The target was beta-phosphoglucomutase from Streptococcus.

Target sequence: MKGFLFDLDGVIADTASYHFAAWQKLVASHFQKSLPNKLEEATKGVSREDSLKVILNYLNISVTEDEFQKLLDEKISYTLLLWRD

Starting antibody Fv, numbered sequentially along each chain: VH: EVQLQESGPSLVKPSQTLSLTCSVTGDTKKIMEVSWIRKFPGNKLEYMGYIFFRGKTNYHPSLKSRISITRDTSKNQYYLQLNSVTTEDTATYYCASLNQGVWGAGTTVTVSS VL: DIVLTQSPATLSVTPGDSVSLSCRASQSVLVLLHWYQQKSHESPRLLIKYADVLESGIPSRFSGSGSGTDFTLSINSVETEDFGMYFCQQSYKRPLTFGGGTKLEIK

The two are predicted to dock like this:
Amino acid sequence: MKGFLFDLDGVIADTASYHFAAWQKLVASHFQKSLPNKLEEATKGVSREDSLKVILNYLNISVTEDEFQKLLDEKISYTLLLWRD
Amino acid sequence: EVQLQESGPSLVKPSQTLSLTCSVTGDTKKIMEVSWIRKFPGNKLEYMGYIFFRGKTNYHPSLKSRISITRDTSKNQYYLQLNSVTTEDTATYYCASLNQGVWGAGTTVTVSS
Amino acid sequence: DIVLTQSPATLSVTPGDSVSLSCRASQSVLVLLHWYQQKSHESPRLLIKYADVLESGIPSRFSGSGSGTDFTLSINSVETEDFGMYFCQQSYKRPLTFGGGTKLEIK
């Protein structure tokens, strides 16, 4: 993953869009719910943990601590898949 | 179906520590965070801080040096400790689960000699 | 700190009137603005989250709108149980902050 983070021409400027698309896919897959685009700006520059808190609260979803961690881990996988494309 | 109830002293002397308990009943597994909010005389609300179910806390910067929020998950209880109180800490104190939109009934604490 | 300014401070109405309550933020809070009701001798009750999402169990006469700095809570055809205090709250930047409130009272 060094090369992925090391794509530093200063133009990984839109990695936030890959992160938000990953959240949208994760939410659709696990909860059959749609995460609206209006929340994208609220997740920019925010930790995965804080982003997931907002997303779950917005969608009225409660999870256990273990499920929360699992979602955080799966989000990384979705981001990587979207980045490859 | 989550209920919160505050308990603790109604009168605390200046310079002492205010200790309050929030007891959570009902569907307690839905609690992802517990927050403490206080309402001053004159209806001003202040968000004091929270504890997340993963254990991380976040405190209002003006209170950071004297506030502690802790929990005992086995008892479904959450605790507020506010050190070195002054008369300016006189307020009604609420615990709340903001992800559930539920607040306790509140407990009024007077700080007076 | 993000300051939330609510206006008017008091709004006197007759049951059946439709009203709008304003909340203005000192800087953008995006859509992370929430509305609470507090009646006499009760704890606050969440009405609207994220500017426009009606909380479960809240009557449909309540609605919210806005984004950025300007937000509105609307009550279509006020009922007698709606009288009380209304607060806005932002969750975008720490520390979380509340507005000063609007008192909705019978004319």

Every structure and every effect on binding described here was a computational prediction, not a measurement.

## Heavy position 54

The first variant changed R to G at heavy position 54, in CDR-H2. The arginine had formed a salt bridge with target E49, hydrogen-bonded to Q69 and rested against E65 and F68. In predicted binding, the variant was superior to the starting design and became the incumbent, the best design so far and the base for further edits.

The glycine backbone hydrogen-bonded to target E65, and heavy K56 took over the bridge to target E49. That substitute charge probably made the long arginine dispensable.

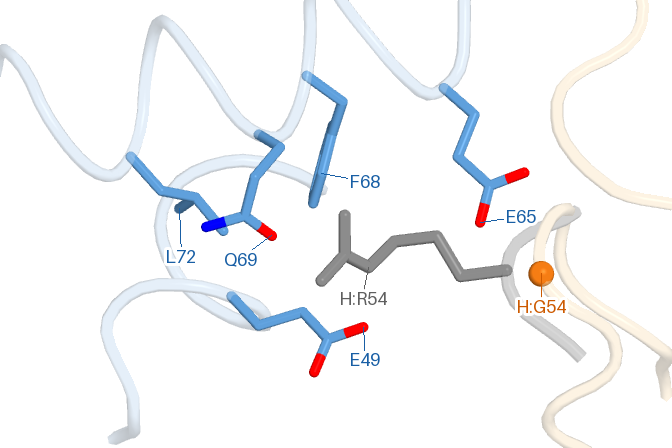
Heavy position 54 is shown with the old R in gray, the new G in orange, and target E49, E65, F68, Q69 and L72 in blue. Each close-up shows one of several predicted models, with close polar atoms joined by dashes; the description keeps to bonds found in a majority of the models.

## Heavy position 98

Next came L to F at heavy position 98, in CDR-H3, where leucine had only grazed target N57. Predicted affinity rose above the incumbent's, and the edit was kept.

The phenylalanine lay against target N57, suggesting that the larger ring filled a gap. Heavy E33 and R71 gained salt bridges to target K53 and E65, respectively, although light Y50 lost its hydrogen bond to target N57.

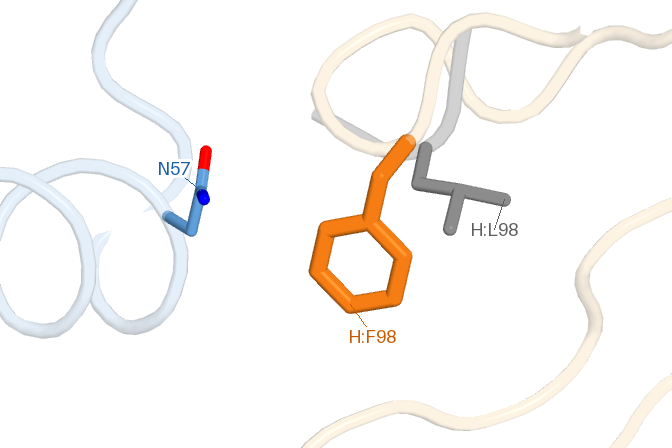
L to F at heavy position 98 is shown beside target N57.

## Heavy position 29 and light position 96

This variant combined K to I at heavy position 29, in CDR-H1, with L to Y at light position 96, in CDR-L3. The lysine had brushed target V63 and T64, while the leucine had no consistent contact. Together the edits favored modelled binding, and both were carried forward.

The isoleucine settled against target T64, and the tyrosine just reached target K53. Heavy K30 and I31 now contacted target V63, with heavy I31 adding a backbone-to-backbone hydrogen bond. The loop may have fitted better, but neither edit could be credited alone.

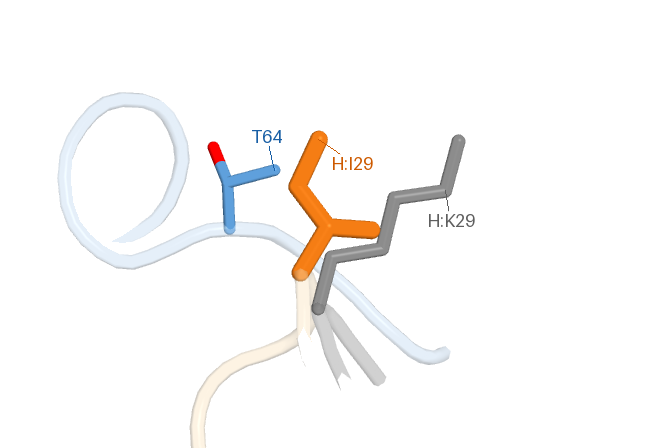
K to I at heavy position 29 is shown beside target T64.

## Heavy position 30

The edit was K to H at heavy position 30, where the CDR-H1 lysine had leaned on target S62 and V63. In the model, the binder appeared no better or worse, so the incumbent stayed. Histidine touched the same residues, suggesting that this contact did not need lysine's charge.

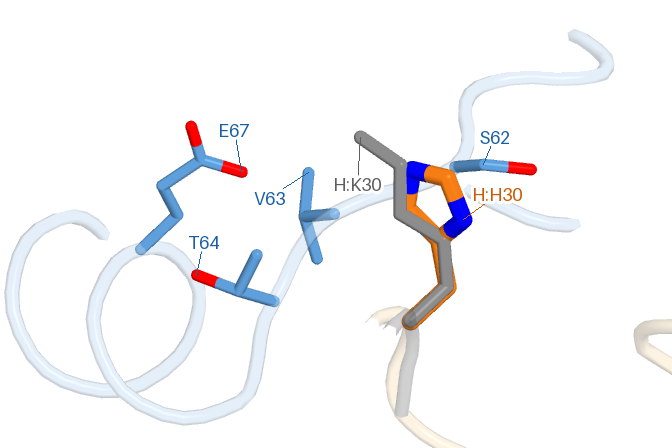
K to H at heavy position 30 is shown with target S62, V63, T64 and E67.

## Light positions 30 and 50

Here L to F at light position 30, in CDR-L1, accompanied Y to R at light position 50, in CDR-L2. The leucine had touched target E41 and A42, and the tyrosine had covered target V54, N57 and Y58. The predicted hold on the target became far looser, and both edits were dropped.

No reliable binding arrangement emerged, so new contacts could not be read. Putting a charge in place of the tyrosine ring was a plausible cause, but the bulkier phenylalanine might also have contributed.

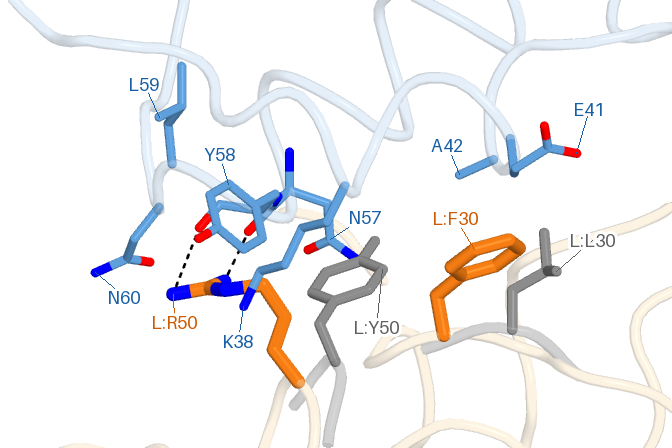
L to F at light position 30 and Y to R at light position 50 are shown with target residues including K38, E41, A42, N57 and Y58.

## Heavy position 33

The CDR-H1 glutamate at heavy position 33 had lain against target K53 and formed a salt bridge with it. With E to D at this position, the binder was expected to bind less strongly, and the incumbent remained.

Aspartate kept the bridge but lost the packing, and heavy F52 and F53 also shed contacts. The side chain was one carbon shorter, so reach probably mattered as well as charge.

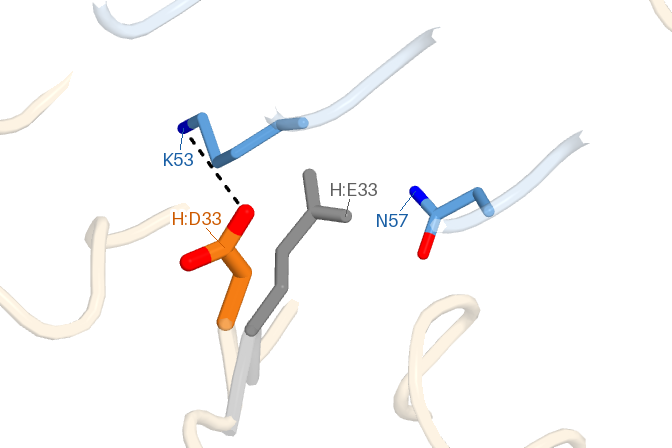
E to D at heavy position 33 is shown with target K53 and N57.

## Heavy position 29

The edit I to R at heavy position 29 replaced the isoleucine resting on target T64. Predicted binding was on par with the incumbent's, and the edit was not adopted.

Arginine also lay against target T64, perhaps through its hydrocarbon stem. Heavy I31 lost its contacts with target V63 and E65, while heavy M32 gained target L56 and F68, possibly in compensation.

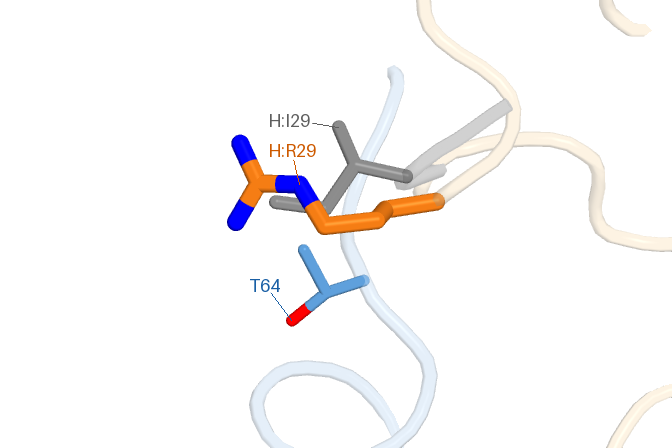
I to R at heavy position 29 is shown beside target T64.

## Light position 52

This variant changed D to T at light position 52, in CDR-L2, where aspartate had formed a salt bridge with target K38. Computed affinity sank below the incumbent's, so aspartate stayed. The neutral threonine scarcely reached target K38, and losing the charge pair was the likely cost.

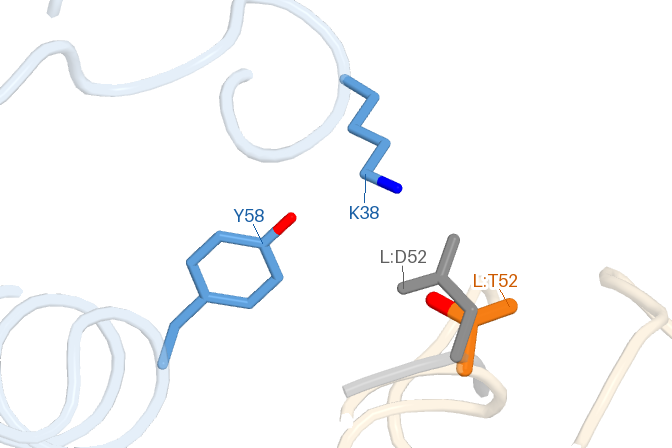
D to T at light position 52 is shown with target K38 and Y58.

## Light position 50

The edit Y to V at light position 50 replaced the ring lying across target V54, N57 and Y58. It strongly disfavored modelled binding and was discarded.

Valine touched target N57 and Y58 but not V54, and the binder sat differently on the target. A small hydrophobic side chain apparently could not supply the broad surface that had helped position the Fv.

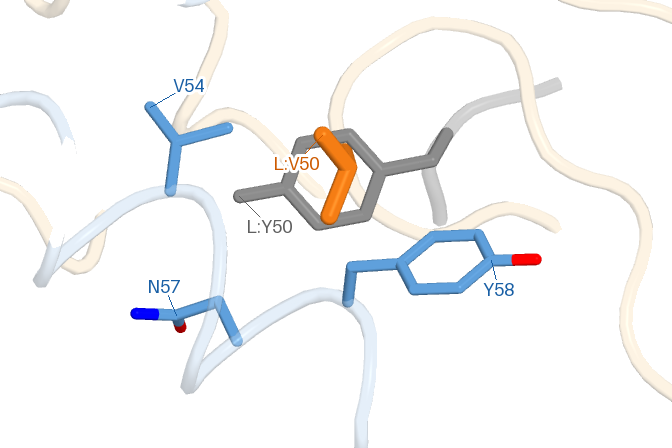
Y to V at light position 50 is shown with target V54, N57 and Y58.

## Heavy position 52

Next was F to L at heavy position 52, in CDR-H2, where the ring had contacted target K53 and F68. In the model, this left binding about the same, and the incumbent was retained.

Leucine lay against target E49 and K53, while heavy M32 picked up target K53 and F68. An aromatic ring seemed unnecessary when other hydrophobic side chains could share the surface.

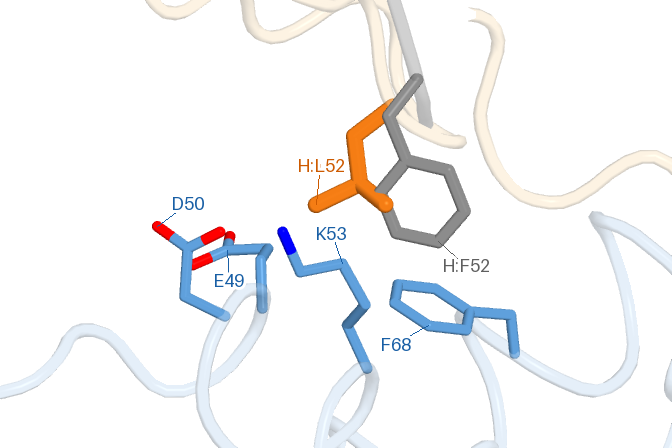
F to L at heavy position 52 is shown with target E49, D50, K53 and F68.

## Heavy position 29 and light position 30

This variant paired I to L at heavy position 29 with L to R at light position 30. The isoleucine had touched target T64, and the light-chain leucine had touched target E41 and A42. The predicted hold stayed much as it was, and neither edit was kept.

Heavy L29 only skimmed target V63, T64 and E65. Light R30 rested on target E41 and hydrogen-bonded to the backbone of E41 and K44. Both edits may have been neutral, or their effects may have cancelled.

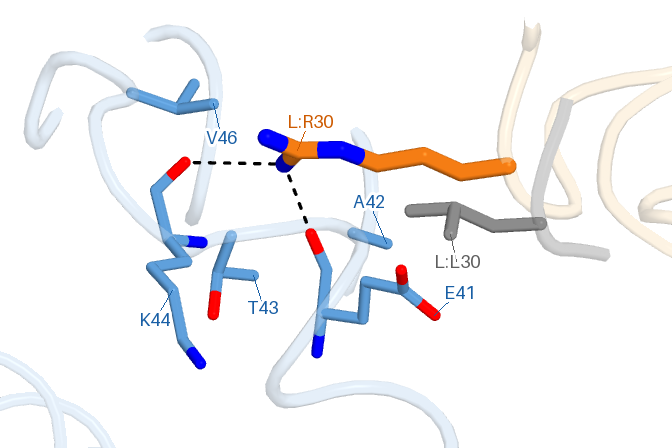
L to R at light position 30 is shown with target E41, A42, T43, K44 and V46.

## Heavy position 100 and light position 49

The edits were Q to L at heavy position 100, in CDR-H3, and K to L at light position 49, in the framework. The glutamine had grazed target S62, while the lysine had hydrogen-bonded to target N60 and the N57 backbone. So edited, the binder was expected to bind far less strongly, and the variant was set aside.

Heavy L100 still grazed target S62, but light L49 merely brushed target N57. Leucine's side chain cannot form hydrogen bonds, which made the light edit the likelier cause, though it was not tested alone.

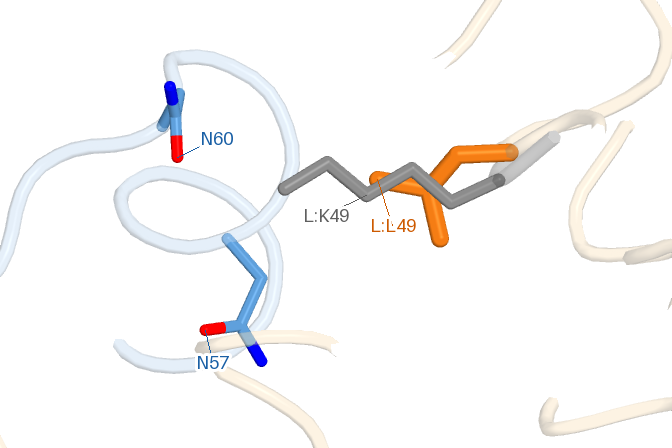
K to L at light position 49 is shown with target N57 and N60.

## Heavy position 52 again

The edit F to P at heavy position 52 replaced the ring touching target K53 and F68. In predicted binding, the variant was inferior to the incumbent, which stayed.

Unlike leucine, proline made no lasting target contact. It was probably too short, and its constrained backbone may have altered the loop.

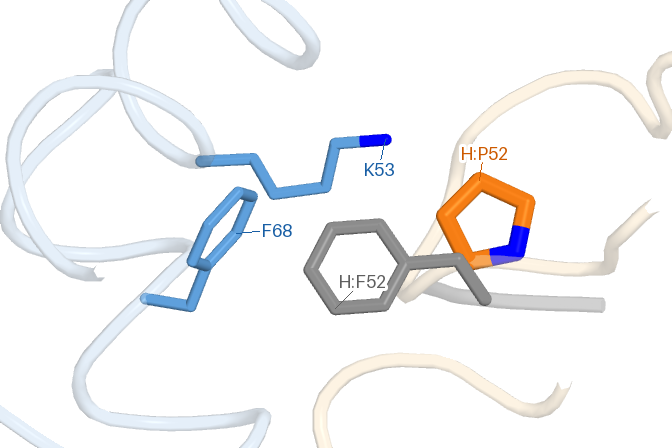
F to P at heavy position 52 is shown with target K53 and F68.

## Heavy position 31

This variant changed I to N at heavy position 31, in CDR-H1. The isoleucine had nestled against target V63, E65 and F68 and shared a backbone hydrogen bond with V63. Predicted affinity fell below the incumbent's, and the edit was rejected.

Asparagine touched target S62 instead, and heavy F53 lost target E49, Q69 and L72. A polar amide probably suited this largely hydrophobic patch poorly. Variants that held level had also lost contacts at heavy position 31, so the wider disturbance may have mattered.

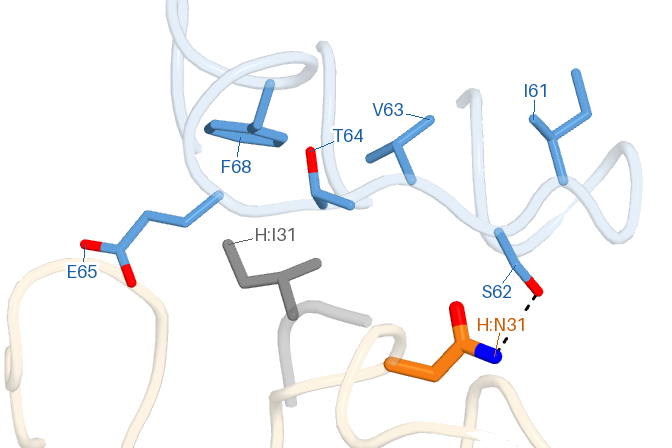
I to N at heavy position 31 is shown with target residues including S62, V63, E65 and F68.

## Heavy position 56

The edit was K to G at heavy position 56, in CDR-H2, where lysine had lain against target E49 in a salt bridge. It disfavored computed binding and was not kept.

Glycine made no stable target contact. With heavy R54 already gone, the edit likely left target E49 without a positive partner.

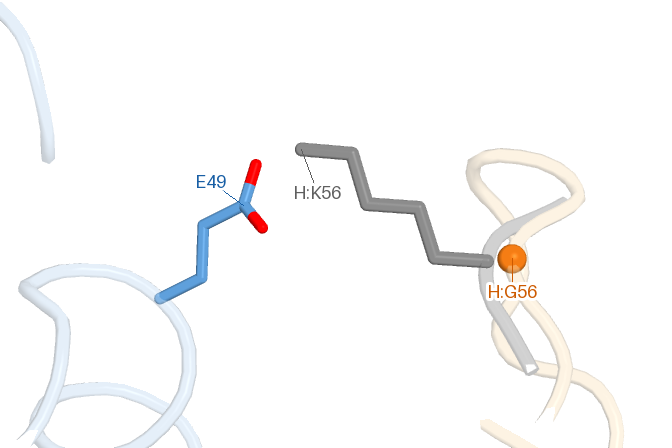
K to G at heavy position 56 is shown beside target E49.

## The resulting design

The best design carried R to G at heavy position 54, L to F at heavy position 98, K to I at heavy position 29 and L to Y at light position 96. Its predicted binding was far better than the starting design's, and its interface was modelled with confidence.

Final sequence: VH: EVQLQESGPSLVKPSQTLSLTCSVTGDTIKIMEVSWIRKFPGNKLEYMGYIFFGGKTNYHPSLKSRISITRDTSKNQYYLQLNSVTTEDTATYYCASFNQGVWGAGTTVTVSS VL: DIVLTQSPATLSVTPGDSVSLSCRASQSVLVLLHWYQQKSHESPRLLIKYADVLESGIPSRFSGSGSGTDFTLSINSVETEDFGMYFCQQSYKRPYTFGGGTKLEIK

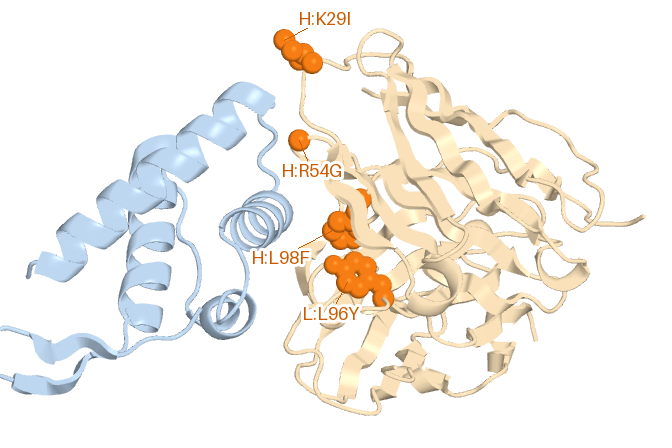
The final complex is shown with the target in pale blue, the binder in pale orange and the side chains that differ from the start as orange spheres.

## What this target wanted

The predictions favored a broad ring at light position 50 over target V54, N57 and Y58, phenylalanine at heavy position 98, and probably a hydrogen-bond donor at light position 49. Around target F68, they favored hydrophobic side chains at heavy positions 31 and 52, alongside the unedited heavy F53, with glycine preferred to arginine at heavy position 54. They also favored matched charges: heavy E33 with target K53, heavy K56 with target E49, and light D52 with target K38.

Heavy positions 29 and 30 tolerated the alternatives tried. The changes to avoid, by these predictions, were shortening or neutralizing the salt-bridge partners, shrinking light Y50, making heavy position 31 polar, and placing proline at heavy position 52.